The target is hemerythrin from Pseudomonadota.

Target sequence: MAGLEWSDALSVGVEEIDEDHKKLVGMLNELDVAVAAGHGTEVVGDILESLFSYTAWHFRHEERLMQTYGDPKFLDHKAEHEHLIASAEQFQQQYTDGSLDVAEDLLPFLKQWLTTHILGTDKTTGTFLVREME

Starting minibinder sequence: SRRSEEALEVLRRMLRAMIEILREALEEVEERGGGEDGPEEAQRVIDMMPFMLIILFIVYRKLMQ

Here is the predicted structure of the unmutated complex.
């Protein structure tokens, strides 16, 4: 029960896009297996670099498909990709500046980002998530 | 080396936590039964993977400096 399994619940209805997503799942599991097996930083680093390169390609591939087929959600989807990258850049700045400690802050940051992103509440009532601390 | 071992341990903890978060999110999507918003919820869970991988890569690069 260590890895993520593809489920038809993850399908977005477009075969070419679903295949990209299945590959992401597979690559994430490959990384998990390599780390759990105690592989060194060279092997783990090679996998991470491949994954990082693939995510950039995947975002562009998805956008190209949507644009080519005239998907009415193209602009919204592209904006979501830009939002994800901006969030990662914010994390990088806070982490590099020392204002965010990985051991203490990363998981709360990811959990908050996930809750907001999954629920979609920052578009309509996003301020209520900030006050959950009370 | 000790730094490499510490870096791998941080990555291991991060990756394990990220996978658990993803599994919980997928279970939430499946439990809602894929109503009208099912495909959009699935897409949002899927987008977590690229985001988390970018974060993991940023941390990896910093730790290996």

All structures and changes in binding described here are computed predictions, not measurements.

Would you expect L8S to help this binder engage the target?

Prediction: No, engagement seems unaffected. Leu8, in the binder's first helix, rests against the target's Gly40, Thr41 and Val44, whereas the smaller serine only grazes His39 and Thr41. Binder Ser4 gains a hydrogen bond to target Thr41, which may offset the lost nonpolar contact. The starting design stays in place.

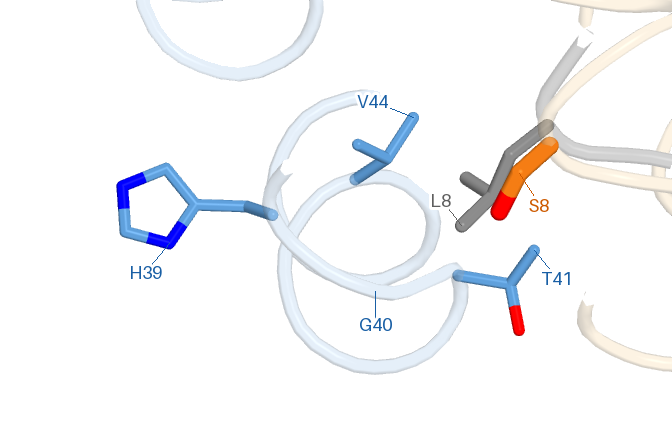
L8S beside target His39, Gly40, Thr41 and Val44, with the old side chain in gray, the new one in orange and target residues in blue. The close-ups each come from a single predicted structure, whose polar contacts are dashed; the text counts only contacts that most of the models share.

Which direction does binding move with Q43N/M48Y?

Prediction: Downward. In the binder's second helix, the shorter Asn43 keeps target Val12 but loses His77. Tyr48 retains methionine's contacts with target Trp113 and Leu114, adds His117 and Ile118, and hydrogen-bonds to the His117 backbone. However, binder Phe51 and Ile54 lose target Ala88, and binder Glu40 loses its salt bridge to Lys73. The bulky ring may shift the helix, though neither replacement can be blamed alone. Both are dropped.

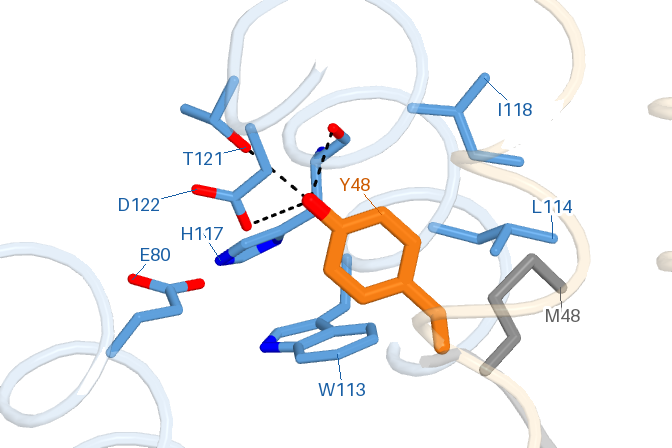
M48Y among target residues including Trp113, Leu114, His117 and Ile118.

What would you expect L53I/F57Y to do to the strength of binding, if anything?

Prediction: Probably strengthen it. Isoleucine at position 53, in the second helix, keeps target Leu51 and trades Thr55 for the more hydrophobic Leu28. Tyr57 stays against target Glu49 and Phe52, gives up Leu48, and adds a hydrogen bond to Glu49. Either a better nonpolar fit or the new bond could explain the gain. This variant becomes the best design so far.

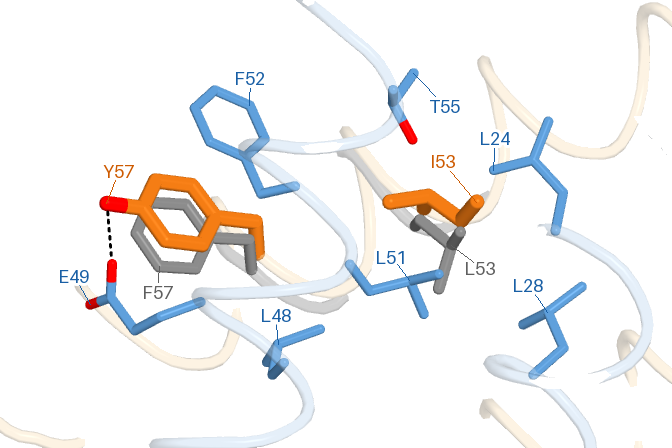
L53I/F57Y with target residues including Leu28, Glu49, Leu51, Phe52 and Thr55.

Should V10F/M18Q help the binder engage the target?

Prediction: No, it should hinder engagement severely. In the first helix, Val10 only brushes target Val102, while Met18 lies against target Leu110. The variant cannot be placed reliably on the target, so its contacts are unknown. A polar glutamine may suit the leucine surface poorly, or phenylalanine may need more room than it has. Neither replacement is kept.

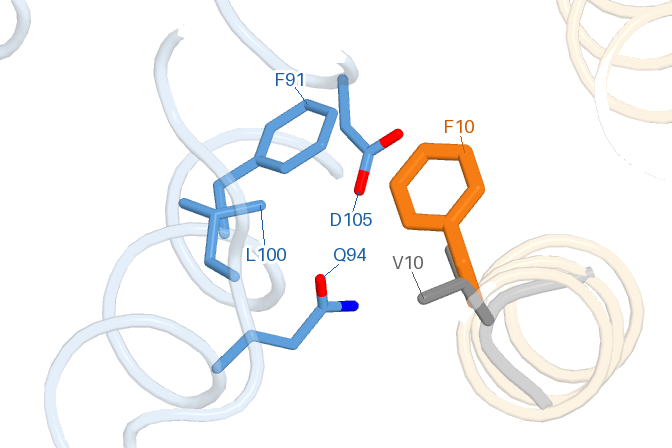
V10F, with the old binder overlaid on the new pose, near target Phe91, Gln94, Leu100 and Asp105.

Which way does binding move with R44F?

Prediction: Nowhere; it stays flat. Arg44, in the second helix, contacts target Ile118, and phenylalanine meets Leu114 and Leu119 instead. Exchanging one nonpolar patch for its neighbor appears to bring no net benefit, and arginine stays.

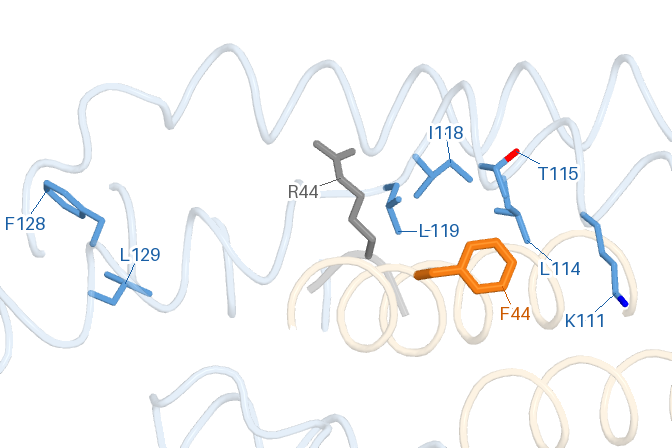
R44F near target residues including Leu114, Ile118 and Leu119.

What, if anything, would you expect I54K to do to binding strength?

Prediction: Probably weaken it greatly. Ile54, in the second helix, sits against target Phe52 and Ala88. With lysine there, no dependable model of the complex emerges. A likely reason is that these nonpolar neighbors cannot compensate a charged group for leaving water. Isoleucine is retained.

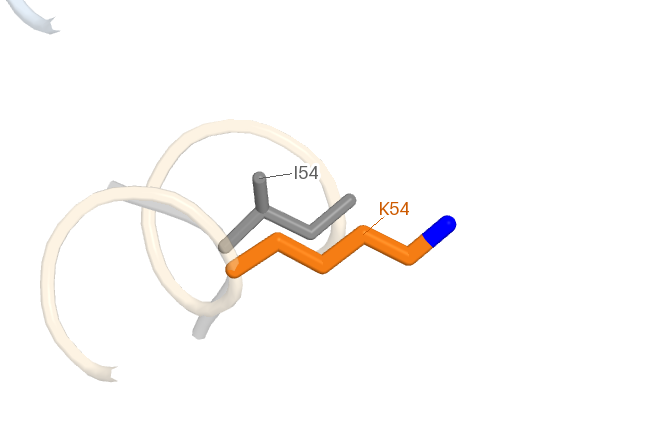
I54K, with the old binder overlaid on the new pose and no target residue near enough to draw.

Would you expect Y57F to improve engagement?

Prediction: No, engagement seems unaffected. Restoring phenylalanine removes the hydrogen bond to target Glu49, while the ring still lies against Glu49 and Phe52. The hydroxyl therefore looks dispensable, which points to L53I as the likelier source of the earlier gain. The best design so far keeps Tyr57.

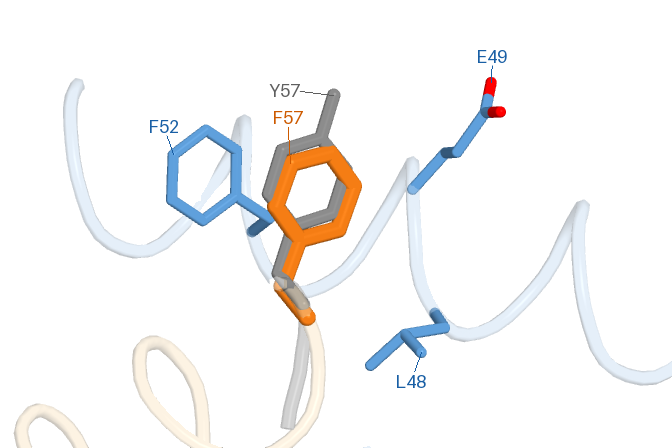
Y57F beside target Leu48, Glu49 and Phe52.

In which direction does I53V take binding?

Prediction: Neither; it stays level. Binder Ile53 touches target Leu28 and Leu51, while valine touches Leu51 and Phe52. Both side chains are nonpolar and branch next to the backbone, unlike the original leucine, so that shape may matter more than reaching Leu28. Ile53 remains.

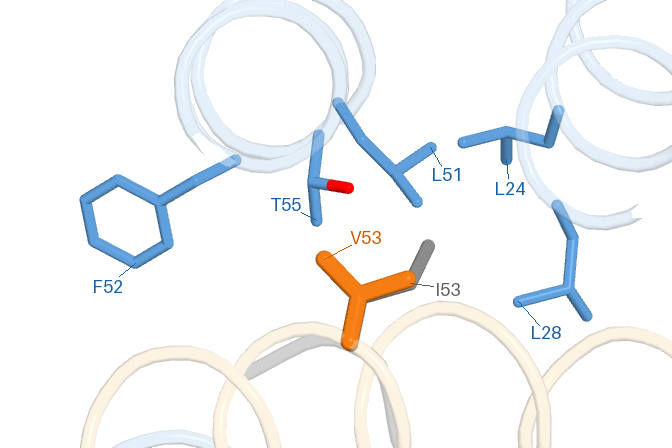
I53V among target Leu24, Leu28, Leu51, Phe52 and Thr55.

What would you expect L22K to do to the strength of binding?

Prediction: Probably weaken it sharply. Leu22, in the first helix, contacts target Leu4, and so does lysine, so the contacts alone do not explain the drop. One possibility is the cost of holding a charge near target Leu4, Leu10, Val25 and Leu28, all hydrophobic. The replacement is discarded.

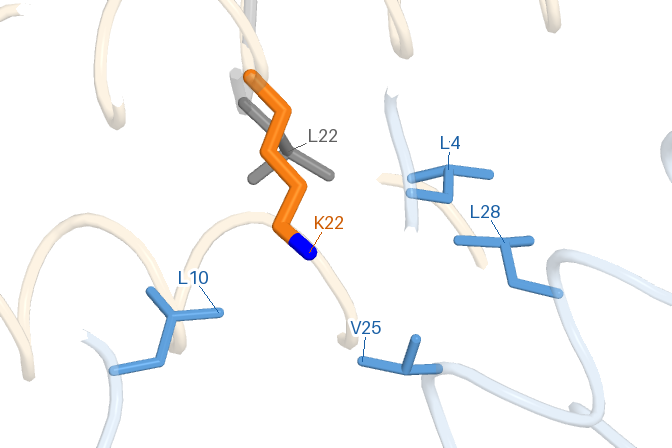
L22K near target Leu4, Leu10, Val25 and Leu28.

Is I58V likely to help the binder engage the target?

Prediction: No, engagement looks much the same. Ile58, late in the second helix, leans on target Gln92, and valine preserves that contact with one carbon fewer. The extra bulk seems to contribute little here. The design continues with isoleucine.

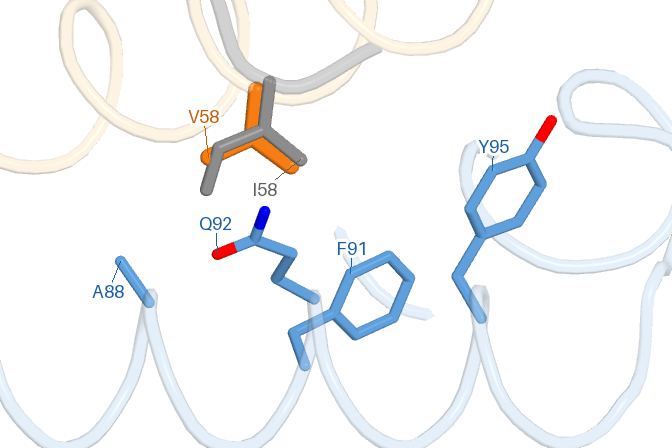
I58V beside target Ala88, Phe91, Gln92 and Tyr95.

Which direction does binding move with D37G?

Prediction: Nowhere; it stays flat. At the beginning of the binder's second helix, neither aspartate nor glycine makes a lasting contact with the target. That probably explains why losing a charge and adding flexibility matters so little. Asp37 stays.

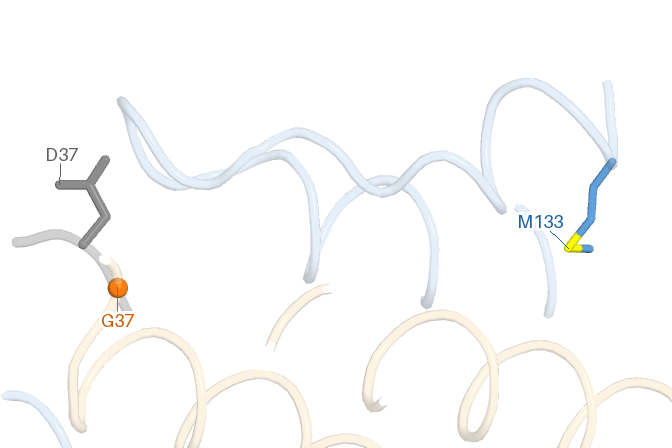
D37G with target Met133.

What effect, if any, would you expect from I54V/Y57E?

Prediction: Probably much weaker binding. Binder Ile54 and Tyr57 both contact target Phe52, with Ile54 also reaching Ala88 and Tyr57 hydrogen-bonding to Glu49. The variant has no trustworthy bound arrangement. Glutamate removes the aromatic ring and may repel target Glu49, while valine may loosen the neighboring fit, but their effects cannot be separated. Both are rejected.

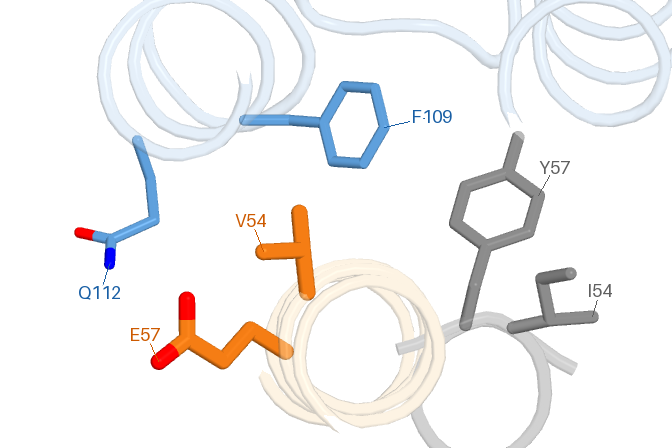
I54V/Y57E, with the old binder overlaid on the new pose, near target Phe109 and Gln112.

Would you expect R44S to help engagement?

Prediction: No, it seems to make little difference. Serine gives up arginine's contact with target Ile118 and only skims Asp122. Since arginine, phenylalanine and serine fare alike, binder position 44 probably carries little of the interface. Arginine is again retained.

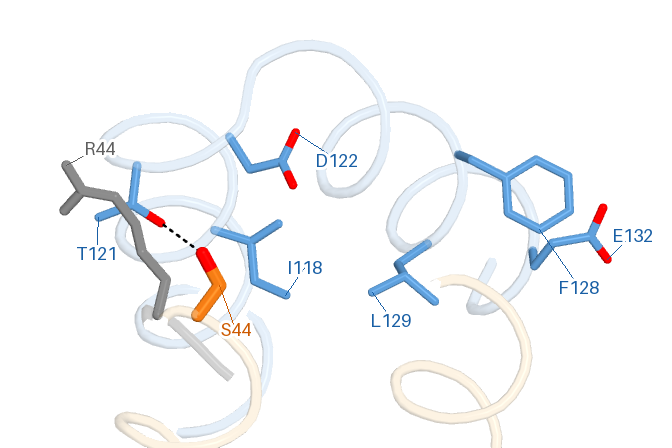
R44S near target residues including Ile118, Thr121 and Asp122.

Which way does binding move with P50M?

Prediction: Upward. Pro50, midway along the second helix, contacts target Thr55 and Phe59. Methionine keeps both and also reaches Leu24 and His58. Its long, flexible side chain plausibly fills this space more fully, and removing proline restores a backbone NH that may steady the helix. P50M joins L53I/F57Y in the best design so far.

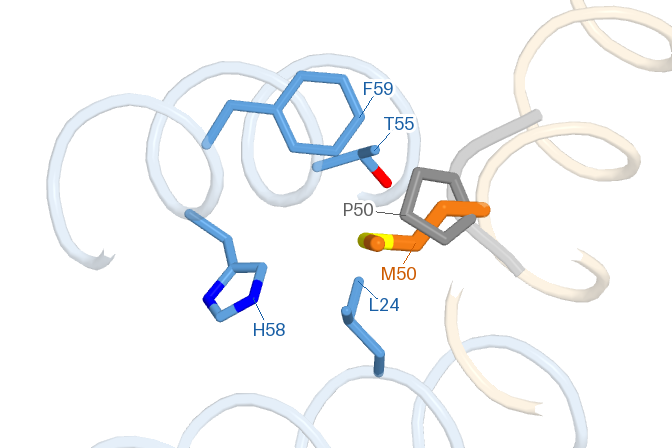
P50M among target Leu24, Thr55, His58 and Phe59.

What would you expect L11I/D47E to do to binding strength, if anything?

Prediction: Probably nothing. Leu11, in the first helix, has only glancing contact with target Val35, Val44 and Leu48, and isoleucine has none that persists. In the second helix, Asp47 grazes target Leu84 and Trp113. The longer glutamate hydrogen-bonds to target His117 but approaches the negatively charged Glu80, so attraction and repulsion may cancel. Neither replacement is adopted.

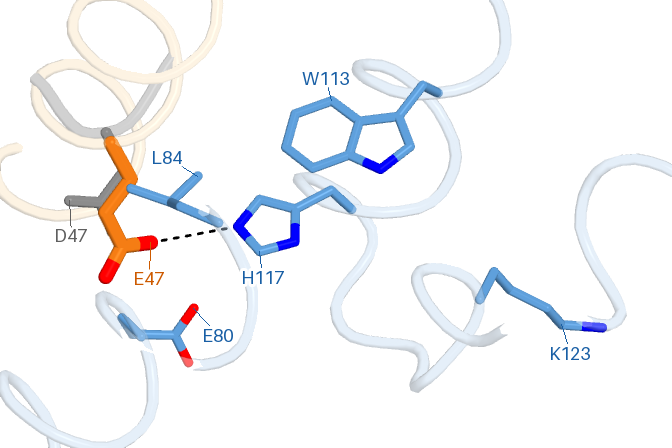
D47E near target Glu80, Leu84, Trp113, His117 and Lys123.

Should R12K/F51L help this binder engage the target?

Prediction: No, engagement seems unaffected. Lys12, in the first helix, preserves arginine's contact with target Val35. In the second, Leu51 keeps target Leu84, Ala88 and Trp113 but loses phenylalanine's contacts with Ser87, Phe109 and Leu110. Binder Ile55 picks up target Phe109, perhaps compensating for the smaller side chain. The pair is not carried forward.

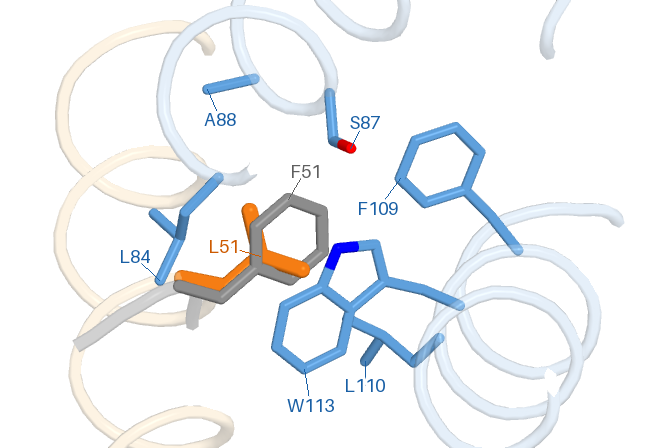
F51L among target Leu84, Ser87, Ala88, Phe109, Leu110 and Trp113.

Which design is best overall?

Prediction: The one carrying P50M/L53I/F57Y. It is expected to bind far better than the starting design, and its interface is modelled with confidence.

Final sequence: SRRSEEALEVLRRMLRAMIEILREALEEVEERGGGEDGPEEAQRVIDMMMFMIIILYIVYRKLMQ

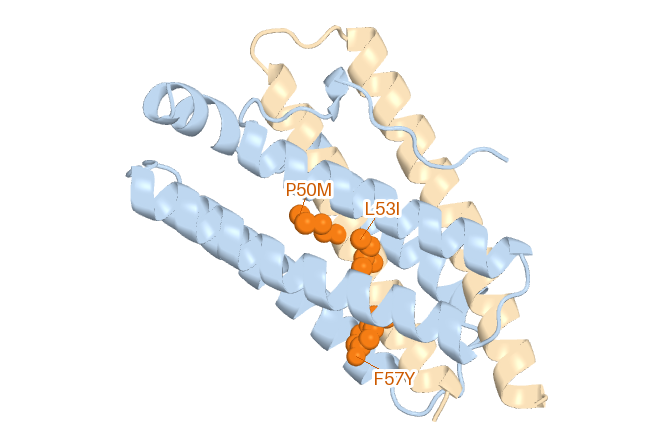
The final complex, with the target in pale blue, the binder in pale orange and the side chains of P50M/L53I/F57Y as orange spheres.

What does this target want from a binder?

The predictions favor a largely hydrophobic surface spread over both binder helices. On the second, they favor methionine over proline at position 50, reaching target Leu24, Thr55, His58 and Phe59. Position 53 suits isoleucine or valine against target Leu51, position 54 suits isoleucine against Phe52 and Ala88, and position 57 accepts either tyrosine or phenylalanine beside Glu49 and Phe52. Binder Phe51 makes broad contact around target Trp113, although leucine is tolerated alongside R12K. On the first helix, the predictions favor keeping Leu22 against target Leu4, and possibly Met18 against Leu110. Binder positions 8, 37, 44 and 58 tolerate the replacements tried.

The clearest thing to avoid is a charge among nonpolar neighbors, as with lysine at binder position 22 or 54. The pairs V10F/M18Q and I54V/Y57E are also strongly disfavored, and Q43N/M48Y less so. An added hydrogen bond does not by itself ensure stronger predicted binding; the fit of nonpolar side chains appears to matter more.